The binder covered a mostly helical surface on a flavodoxin domain-containing protein from Corynebacterium. This surface joined a helix near the start of the chain to the helical stretch at its end, with neighboring loops forming the rim. The binder was an antibody Fv, numbered here sequentially along each chain rather than by an antibody convention.

Target sequence: MVSVFYASFYGSTKQYADALAAHFGVVPQEISDSSASLIDASTADPVDIVAPIHGPTHPGVKLITELPEDVVRRRPIVLATVGMTLEHVAYDQDPTGRLLGDRASFIHRFYLSGRLFYSELNRKHRNIMKGVVTAMKMMRSGGENERMMIETYRKDVDRVDLSKLEPVAAWVGNNT

Starting binder: VH: EVQLVESGGVLVKPGGSLKLSCAASGFNFKYYPMSWVRQTPEKRLEWVATITPTGNLKYYTDDVKGRFTVSRDNARNNLFLQMSHLRSEDTGIYYCSRQNLLKYLGFWGRGTTLTVSS VL: DIQMTQSPTSLSVSVGETVTITCRISENIKYSLAWYQQKEGKSPQLLVYAASNLADGVPSRFSGSGSGTQYSLKINSLQSEDFGNYYCQHGLNYPLTFGGGTKVEIK

All structures and changes in binding came from computational prediction, with nothing measured in the laboratory. Each candidate was compared with the parent, meaning the best design up to that point.

At the start, heavy-chain CDR-H3 lay against the target's helices around His23 and Glu166. CDR-H1 reached Asp45 and the end of the target chain, CDR-H2 met Phe24 and Gly25, and the light chain made little contact.

## Candidate 1: light-chain Asn53Val

Light-chain Asn53, in CDR-L2, only grazed target Ser163. Its mutation to valine was computed to be essentially neutral, and the parent was retained. Valine made the same marginal contact, so this position probably lay too far out for a switch from polar to nonpolar to matter.

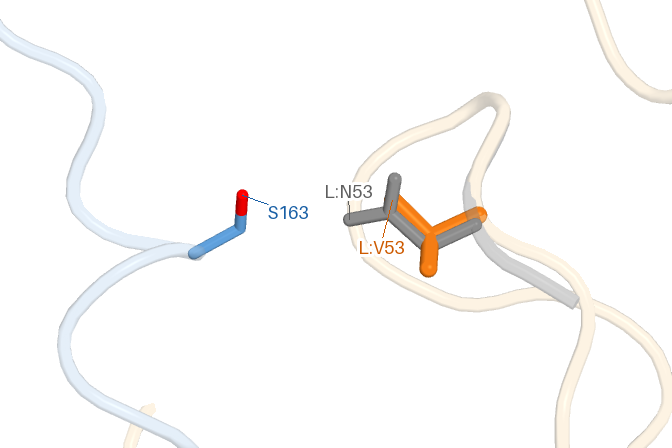
Light-chain Asn53Val beside target Ser163, with the old side chain in gray, the new one in orange and the target in blue. The close-ups each come from a single predicted structure, whose polar contacts are dashed; the description keeps to bonds found in a majority of the models.

## Candidate 2: heavy-chain Leu101Trp

Heavy-chain Leu101, in CDR-H3, packed against target Leu20, His23, Leu165 and Ala169, while its backbone hydrogen-bonded to Glu166. Tryptophan here was computed to be strongly unfavorable and was discarded. The model could not place this candidate reliably. A plausible explanation was that the double ring was too large for the largely nonpolar recess between the helices.

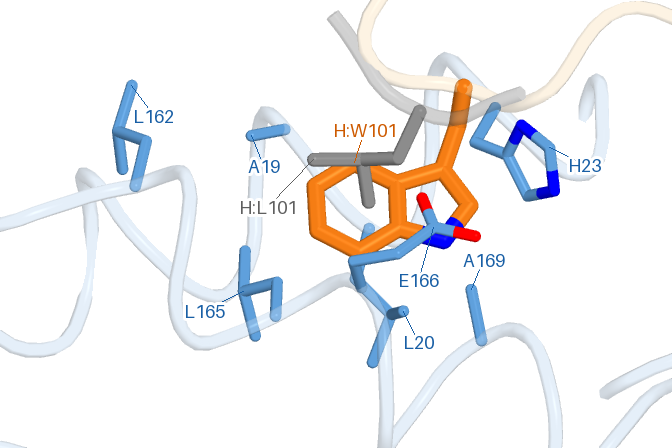
Heavy-chain Leu101Trp laid onto the parent's pose, among target residues including His23, Leu165, Glu166 and Ala169.

## Candidate 3: heavy-chain Pro53Met and Asn100Arg

Heavy-chain Pro53 rested on target Phe24, and heavy-chain Asn100 packed against and hydrogen-bonded to Glu166. Together, the mutations were computed to be highly unfavorable, so the parent stood. No dependable binding geometry emerged. Losing proline may have loosened CDR-H2, or arginine may have been too long to replace asparagine despite a charge complementary to glutamate. Neither mutation was tested alone.

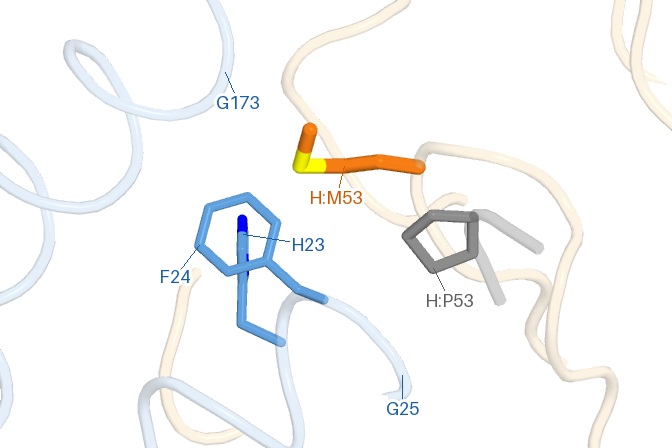
Heavy-chain Pro53Met near target His23, Phe24, Gly25 and Gly173.

## Candidate 4: heavy-chain Asn28Glu and Tyr31Ser

In CDR-H1, heavy-chain Asn28 hydrogen-bonded to target Thr176 and the backbone of Gly173. Heavy-chain Tyr31 packed against Val2, Phe24, Pro46, Gly173 and Thr176 and hydrogen-bonded to Asp45. The double mutation was computed to be very unfavorable and was dropped. Its pose was too uncertain to read. Serine could hardly fill the space of a tyrosine ring, and glutamate cannot donate a hydrogen bond to a backbone carbonyl, so either might have contributed.

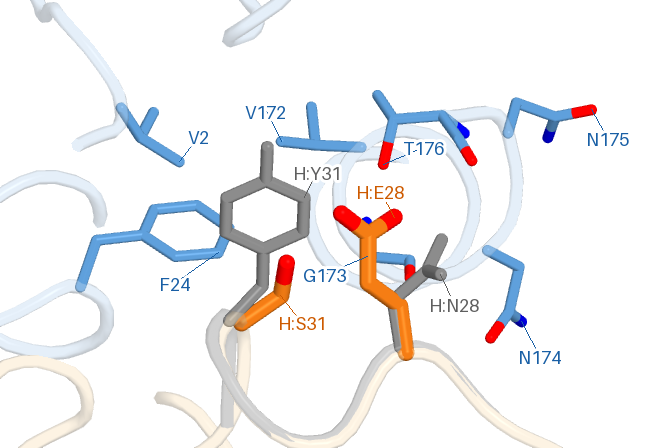
Heavy-chain Asn28Glu and Tyr31Ser laid onto the parent's pose, near target Val2, Phe24, Gly173 and Thr176.

## Candidate 5: light-chain Ser32Tyr

Light-chain Ser32, in CDR-L1, had no consistent contact with the target. Replacing it with tyrosine was computed to be favorable, and this candidate became the parent. The new ring packed against target Leu162. It probably helped by spanning a gap that serine was too short to cross, covering nonpolar surface at the edge of the site.

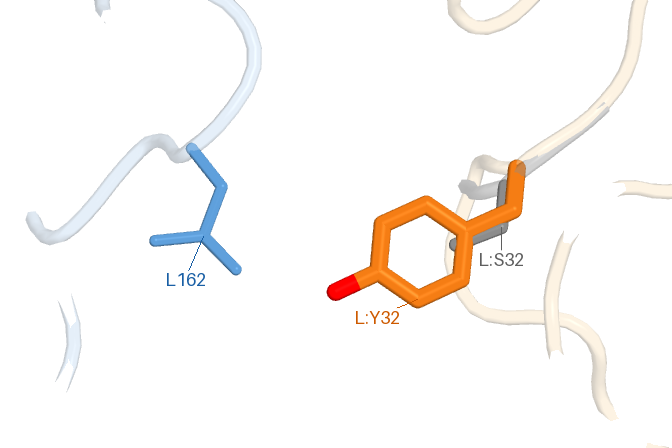
Light-chain Ser32Tyr beside target Leu162.

## Candidate 6: heavy-chain Leu101Phe

In the new parent, heavy-chain Leu101 touched target Ala19, Leu20, His23 and Leu165, with its backbone bonded to Glu166. The mutation to phenylalanine was computed to be favorable and was carried forward.

The ring packed against Ala19, His23, Leu165, Glu166 and Ala169, and the backbone bond survived. Heavy-chain Thr54 gained a hydrogen bond to the Gly25 backbone, and heavy-chain Leu102 gained packing on Glu166. Meanwhile, heavy-chain Asn28 lost a bond to the Asn174 backbone, and light-chain Tyr49 left Glu166. A single flat ring seemed to fill the recess better than leucine without the bulk of tryptophan.

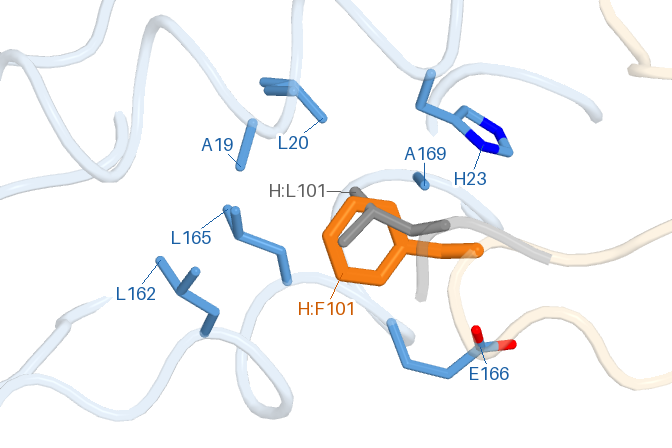
Heavy-chain Leu101Phe among target residues including Ala19, His23, Leu165, Glu166 and Ala169.

## Candidate 7: heavy-chain Tyr32Lys and Thr52Leu

Heavy-chain Tyr32 packed on target Gly173 and hydrogen-bonded to Asn174, while heavy-chain Thr52 lay against Gly25. This pair was computed to be about neutral and was not kept. Lysine and leucine reproduced the contacts of the residues they replaced, which may explain the lack of change. The salt bridge from heavy-chain Lys30 to target Asp45 and the bond from heavy-chain Asn56 to the Gly25 backbone both disappeared, with no evident net cost.

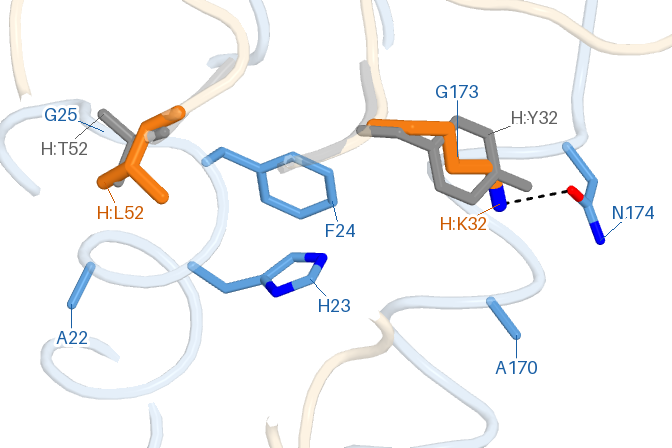
Heavy-chain Tyr32Lys and Thr52Leu with target residues including Gly25, Gly173 and Asn174.

## Candidate 8: heavy-chain Thr52Ala and Thr54Ser

Heavy-chain Thr52 packed on target Gly25, and heavy-chain Thr54 touched Met1 and hydrogen-bonded to the Gly25 backbone. Shrinking both side chains was computed to be favorable, giving a new parent.

Ala52 only brushed the target from Ala22 to Gly25. Ser54, however, packed on Met1 and Gly25 and bonded to the backbones of Phe24 and Gly25, including a main-chain to main-chain bond with Phe24. Heavy-chain Leu57 gained packing on Ala22 and Gly25, although heavy-chain Asn56 lost its bond to Gly25. The smaller residues may have let CDR-H2 settle closer to the exposed backbone at the helix end, but the credit belonged to the pair.

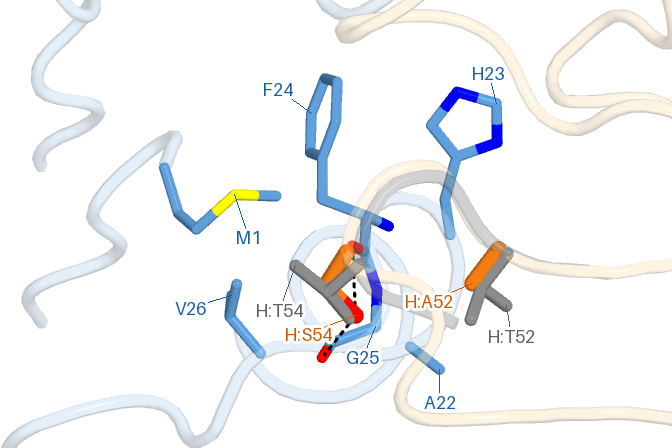
Heavy-chain Thr52Ala and Thr54Ser beside target Met1 and the segment from Ala22 to Val26.

## Candidate 9: heavy-chain Phe101Trp

Heavy-chain Phe101 sat among target Ala19, His23, Leu165, Glu166 and Ala169, with its backbone bonded to Glu166. Enlarging it to tryptophan was computed to be markedly unfavorable, and phenylalanine stayed.

Tryptophan kept that packing, added Leu20 and hydrogen-bonded to the Leu162 backbone. Yet heavy-chain residues 100, 101 and 102 all lost their hydrogen bonds to Glu166, and Leu102 lost its packing there too. The larger ring apparently pushed CDR-H3 out of register, so extra contacts at one position came at the expense of its neighbors.

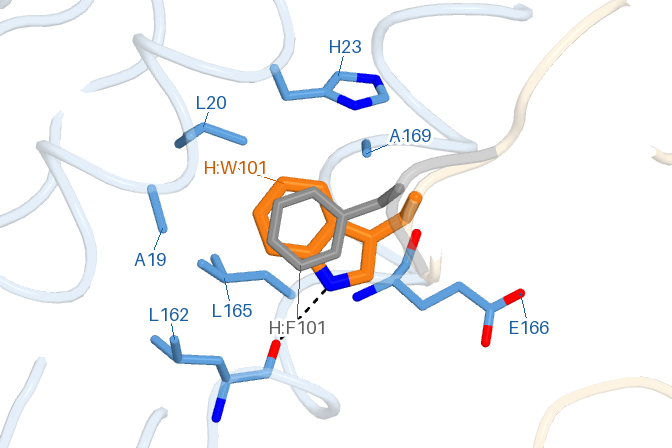
Heavy-chain Phe101Trp among target residues including Leu20, His23, Leu162 and Glu166.

## Candidate 10: heavy-chain Tyr32Arg

Heavy-chain Tyr32 still lay on target Gly173 and bonded to Asn174. Arginine was computed to be neither clearly favorable nor unfavorable, leaving the parent in place. It preserved those contacts, while heavy-chain Tyr31 gained packing on Asp45 and heavy-chain Asn28 lost its bond to the Gly173 backbone. As with lysine, a long side chain with a hydrogen-bonding tip seemed sufficient here.

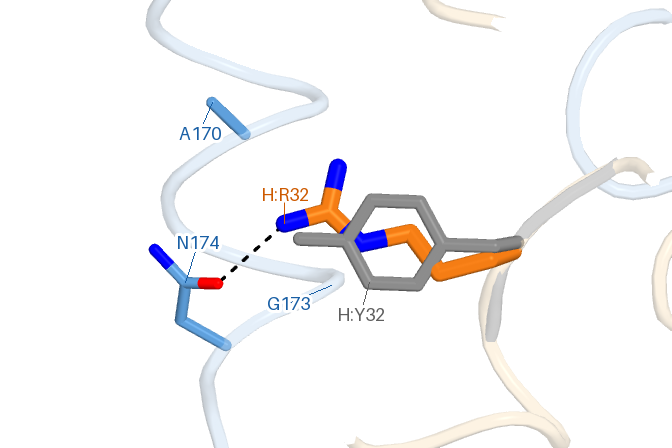
Heavy-chain Tyr32Arg near target Ala170, Gly173 and Asn174.

## Candidate 11: heavy-chain Lys30Tyr and Leu102Asn

Heavy-chain Lys30 formed a salt bridge with target Asp45. Heavy-chain Leu102 packed on Ser163 and Glu166, and its backbone hydrogen-bonded to Glu166. The combined mutations were computed to be strongly unfavorable and were set aside. No trustworthy pose was obtained. Tyrosine removed a positive charge and asparagine replaced a nonpolar side chain, but their effects could not be separated.

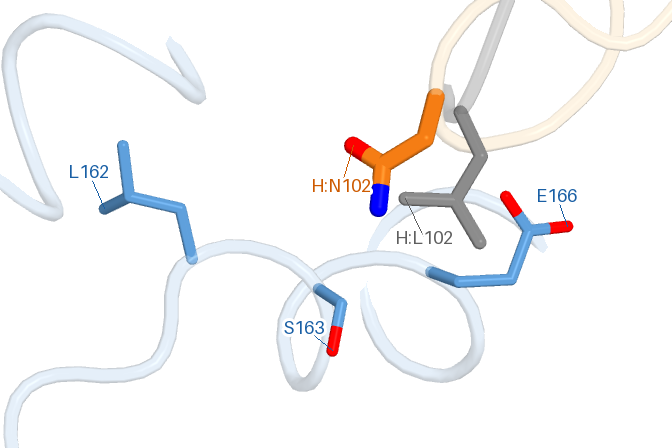
Heavy-chain Leu102Asn laid onto the parent's pose, near target Leu162, Ser163 and Glu166.

## Candidate 12: heavy-chain Leu102Lys

Heavy-chain Leu102, lying against target Ser163 and Glu166, was now mutated alone. Lysine was computed to be highly unfavorable, and the parent remained. The model gave no reliable placement, although a positive charge near glutamate might have looked attractive. Leucine probably supported the loop and sheltered its hydrogen bonds from water, a role for which polar side chains are poorly suited.

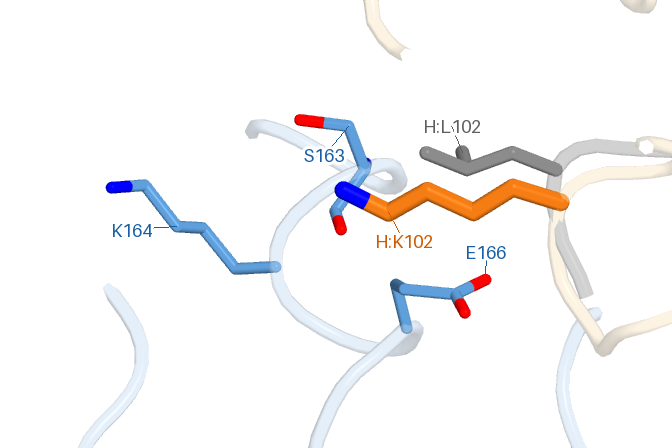
Heavy-chain Leu102Lys laid onto the parent's pose, near target Ser163, Lys164 and Glu166.

## Candidate 13: heavy-chain Tyr31Val

Heavy-chain Tyr31 packed against target Val2, Pro46, Gly173 and Thr176 and hydrogen-bonded to Asp45. On its own, the mutation to valine was computed to be very unfavorable, and it was not adopted. The binding arrangement became uncertain. Valine, like the earlier serine, presumably lacked the reach to bridge these target segments and bond to Asp45.

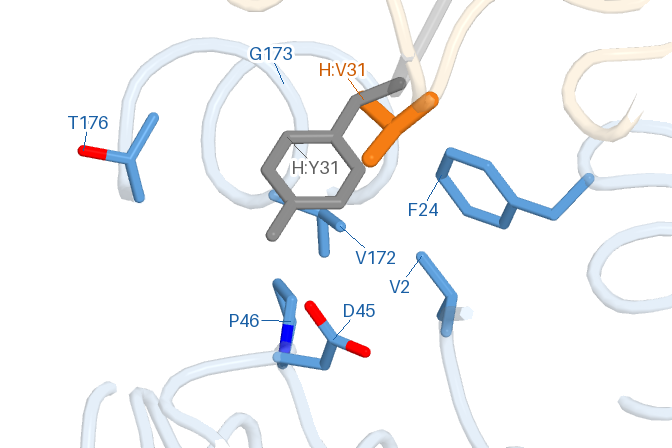
Heavy-chain Tyr31Val among target residues including Val2, Asp45, Pro46, Gly173 and Thr176.

## Candidate 14: heavy-chain Phe101His

Heavy-chain Phe101 occupied the recess lined by target Ala19, His23, Leu165, Glu166 and Ala169. Histidine was computed to be sharply unfavorable, so phenylalanine was retained. With no convincing pose to inspect, the likely reason was chemical: histidine is aromatic but smaller and more polar, and burying its nitrogens without partners is costly.

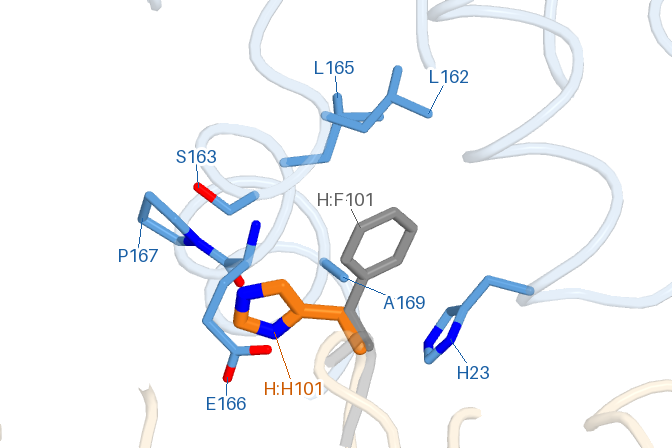
Heavy-chain Phe101His laid onto the parent's pose, near target residues including His23, Leu165, Glu166 and Ala169.

## The resulting design

The best design was candidate 8, which carried light-chain Ser32Tyr and heavy-chain Thr52Ala, Thr54Ser and Leu101Phe. It was computed to be far more favorable than the start, with a confidently predicted interface in which light-chain Tyr32 now rested on target Ser163.

Final binder: VH: EVQLVESGGVLVKPGGSLKLSCAASGFNFKYYPMSWVRQTPEKRLEWVATIAPSGNLKYYTDDVKGRFTVSRDNARNNLFLQMSHLRSEDTGIYYCSRQNFLKYLGFWGRGTTLTVSS VL: DIQMTQSPTSLSVSVGETVTITCRISENIKYYLAWYQQKEGKSPQLLVYAASNLADGVPSRFSGSGSGTQYSLKINSLQSEDFGNYYCQHGLNYPLTFGGGTKVEIK

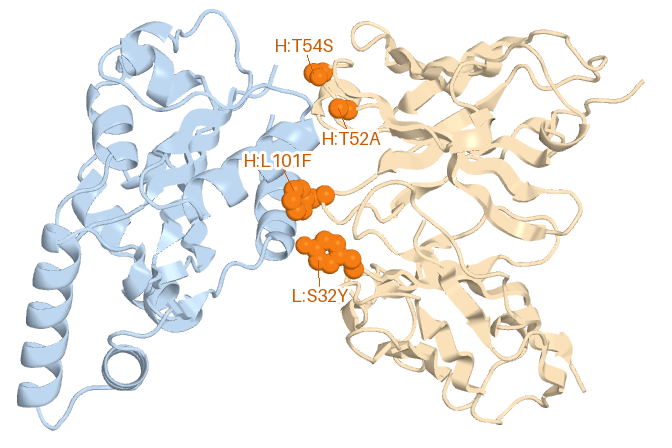
The whole final complex, with the target in pale blue, the binder in pale orange and the side chains that differ from the start as orange spheres.

The predictions favored a nonpolar residue of the right size at heavy-chain 101, between target His23 and Leu165, where phenylalanine did better than leucine. Around it, they favored keeping leucine at heavy-chain 102 and preserving the CDR-H3 hydrogen bonds to target Glu166. Tyrosine at heavy-chain 31 appeared to provide another anchor, reaching Asp45 across a patch of Val2 and Pro46.

At the edges, the predictions favored small residues together at heavy-chain 52 and 54, against the backbone of target Phe24 and Gly25, and tyrosine at light-chain 32, near Leu162 and Ser163. Heavy-chain 32 tolerated long hydrogen-bonding side chains, and light-chain 53 accepted valine without benefit. The predictions argued against tryptophan or histidine at heavy-chain 101, short side chains at heavy-chain 31, and giving up heavy-chain Leu102 for a charge near Glu166.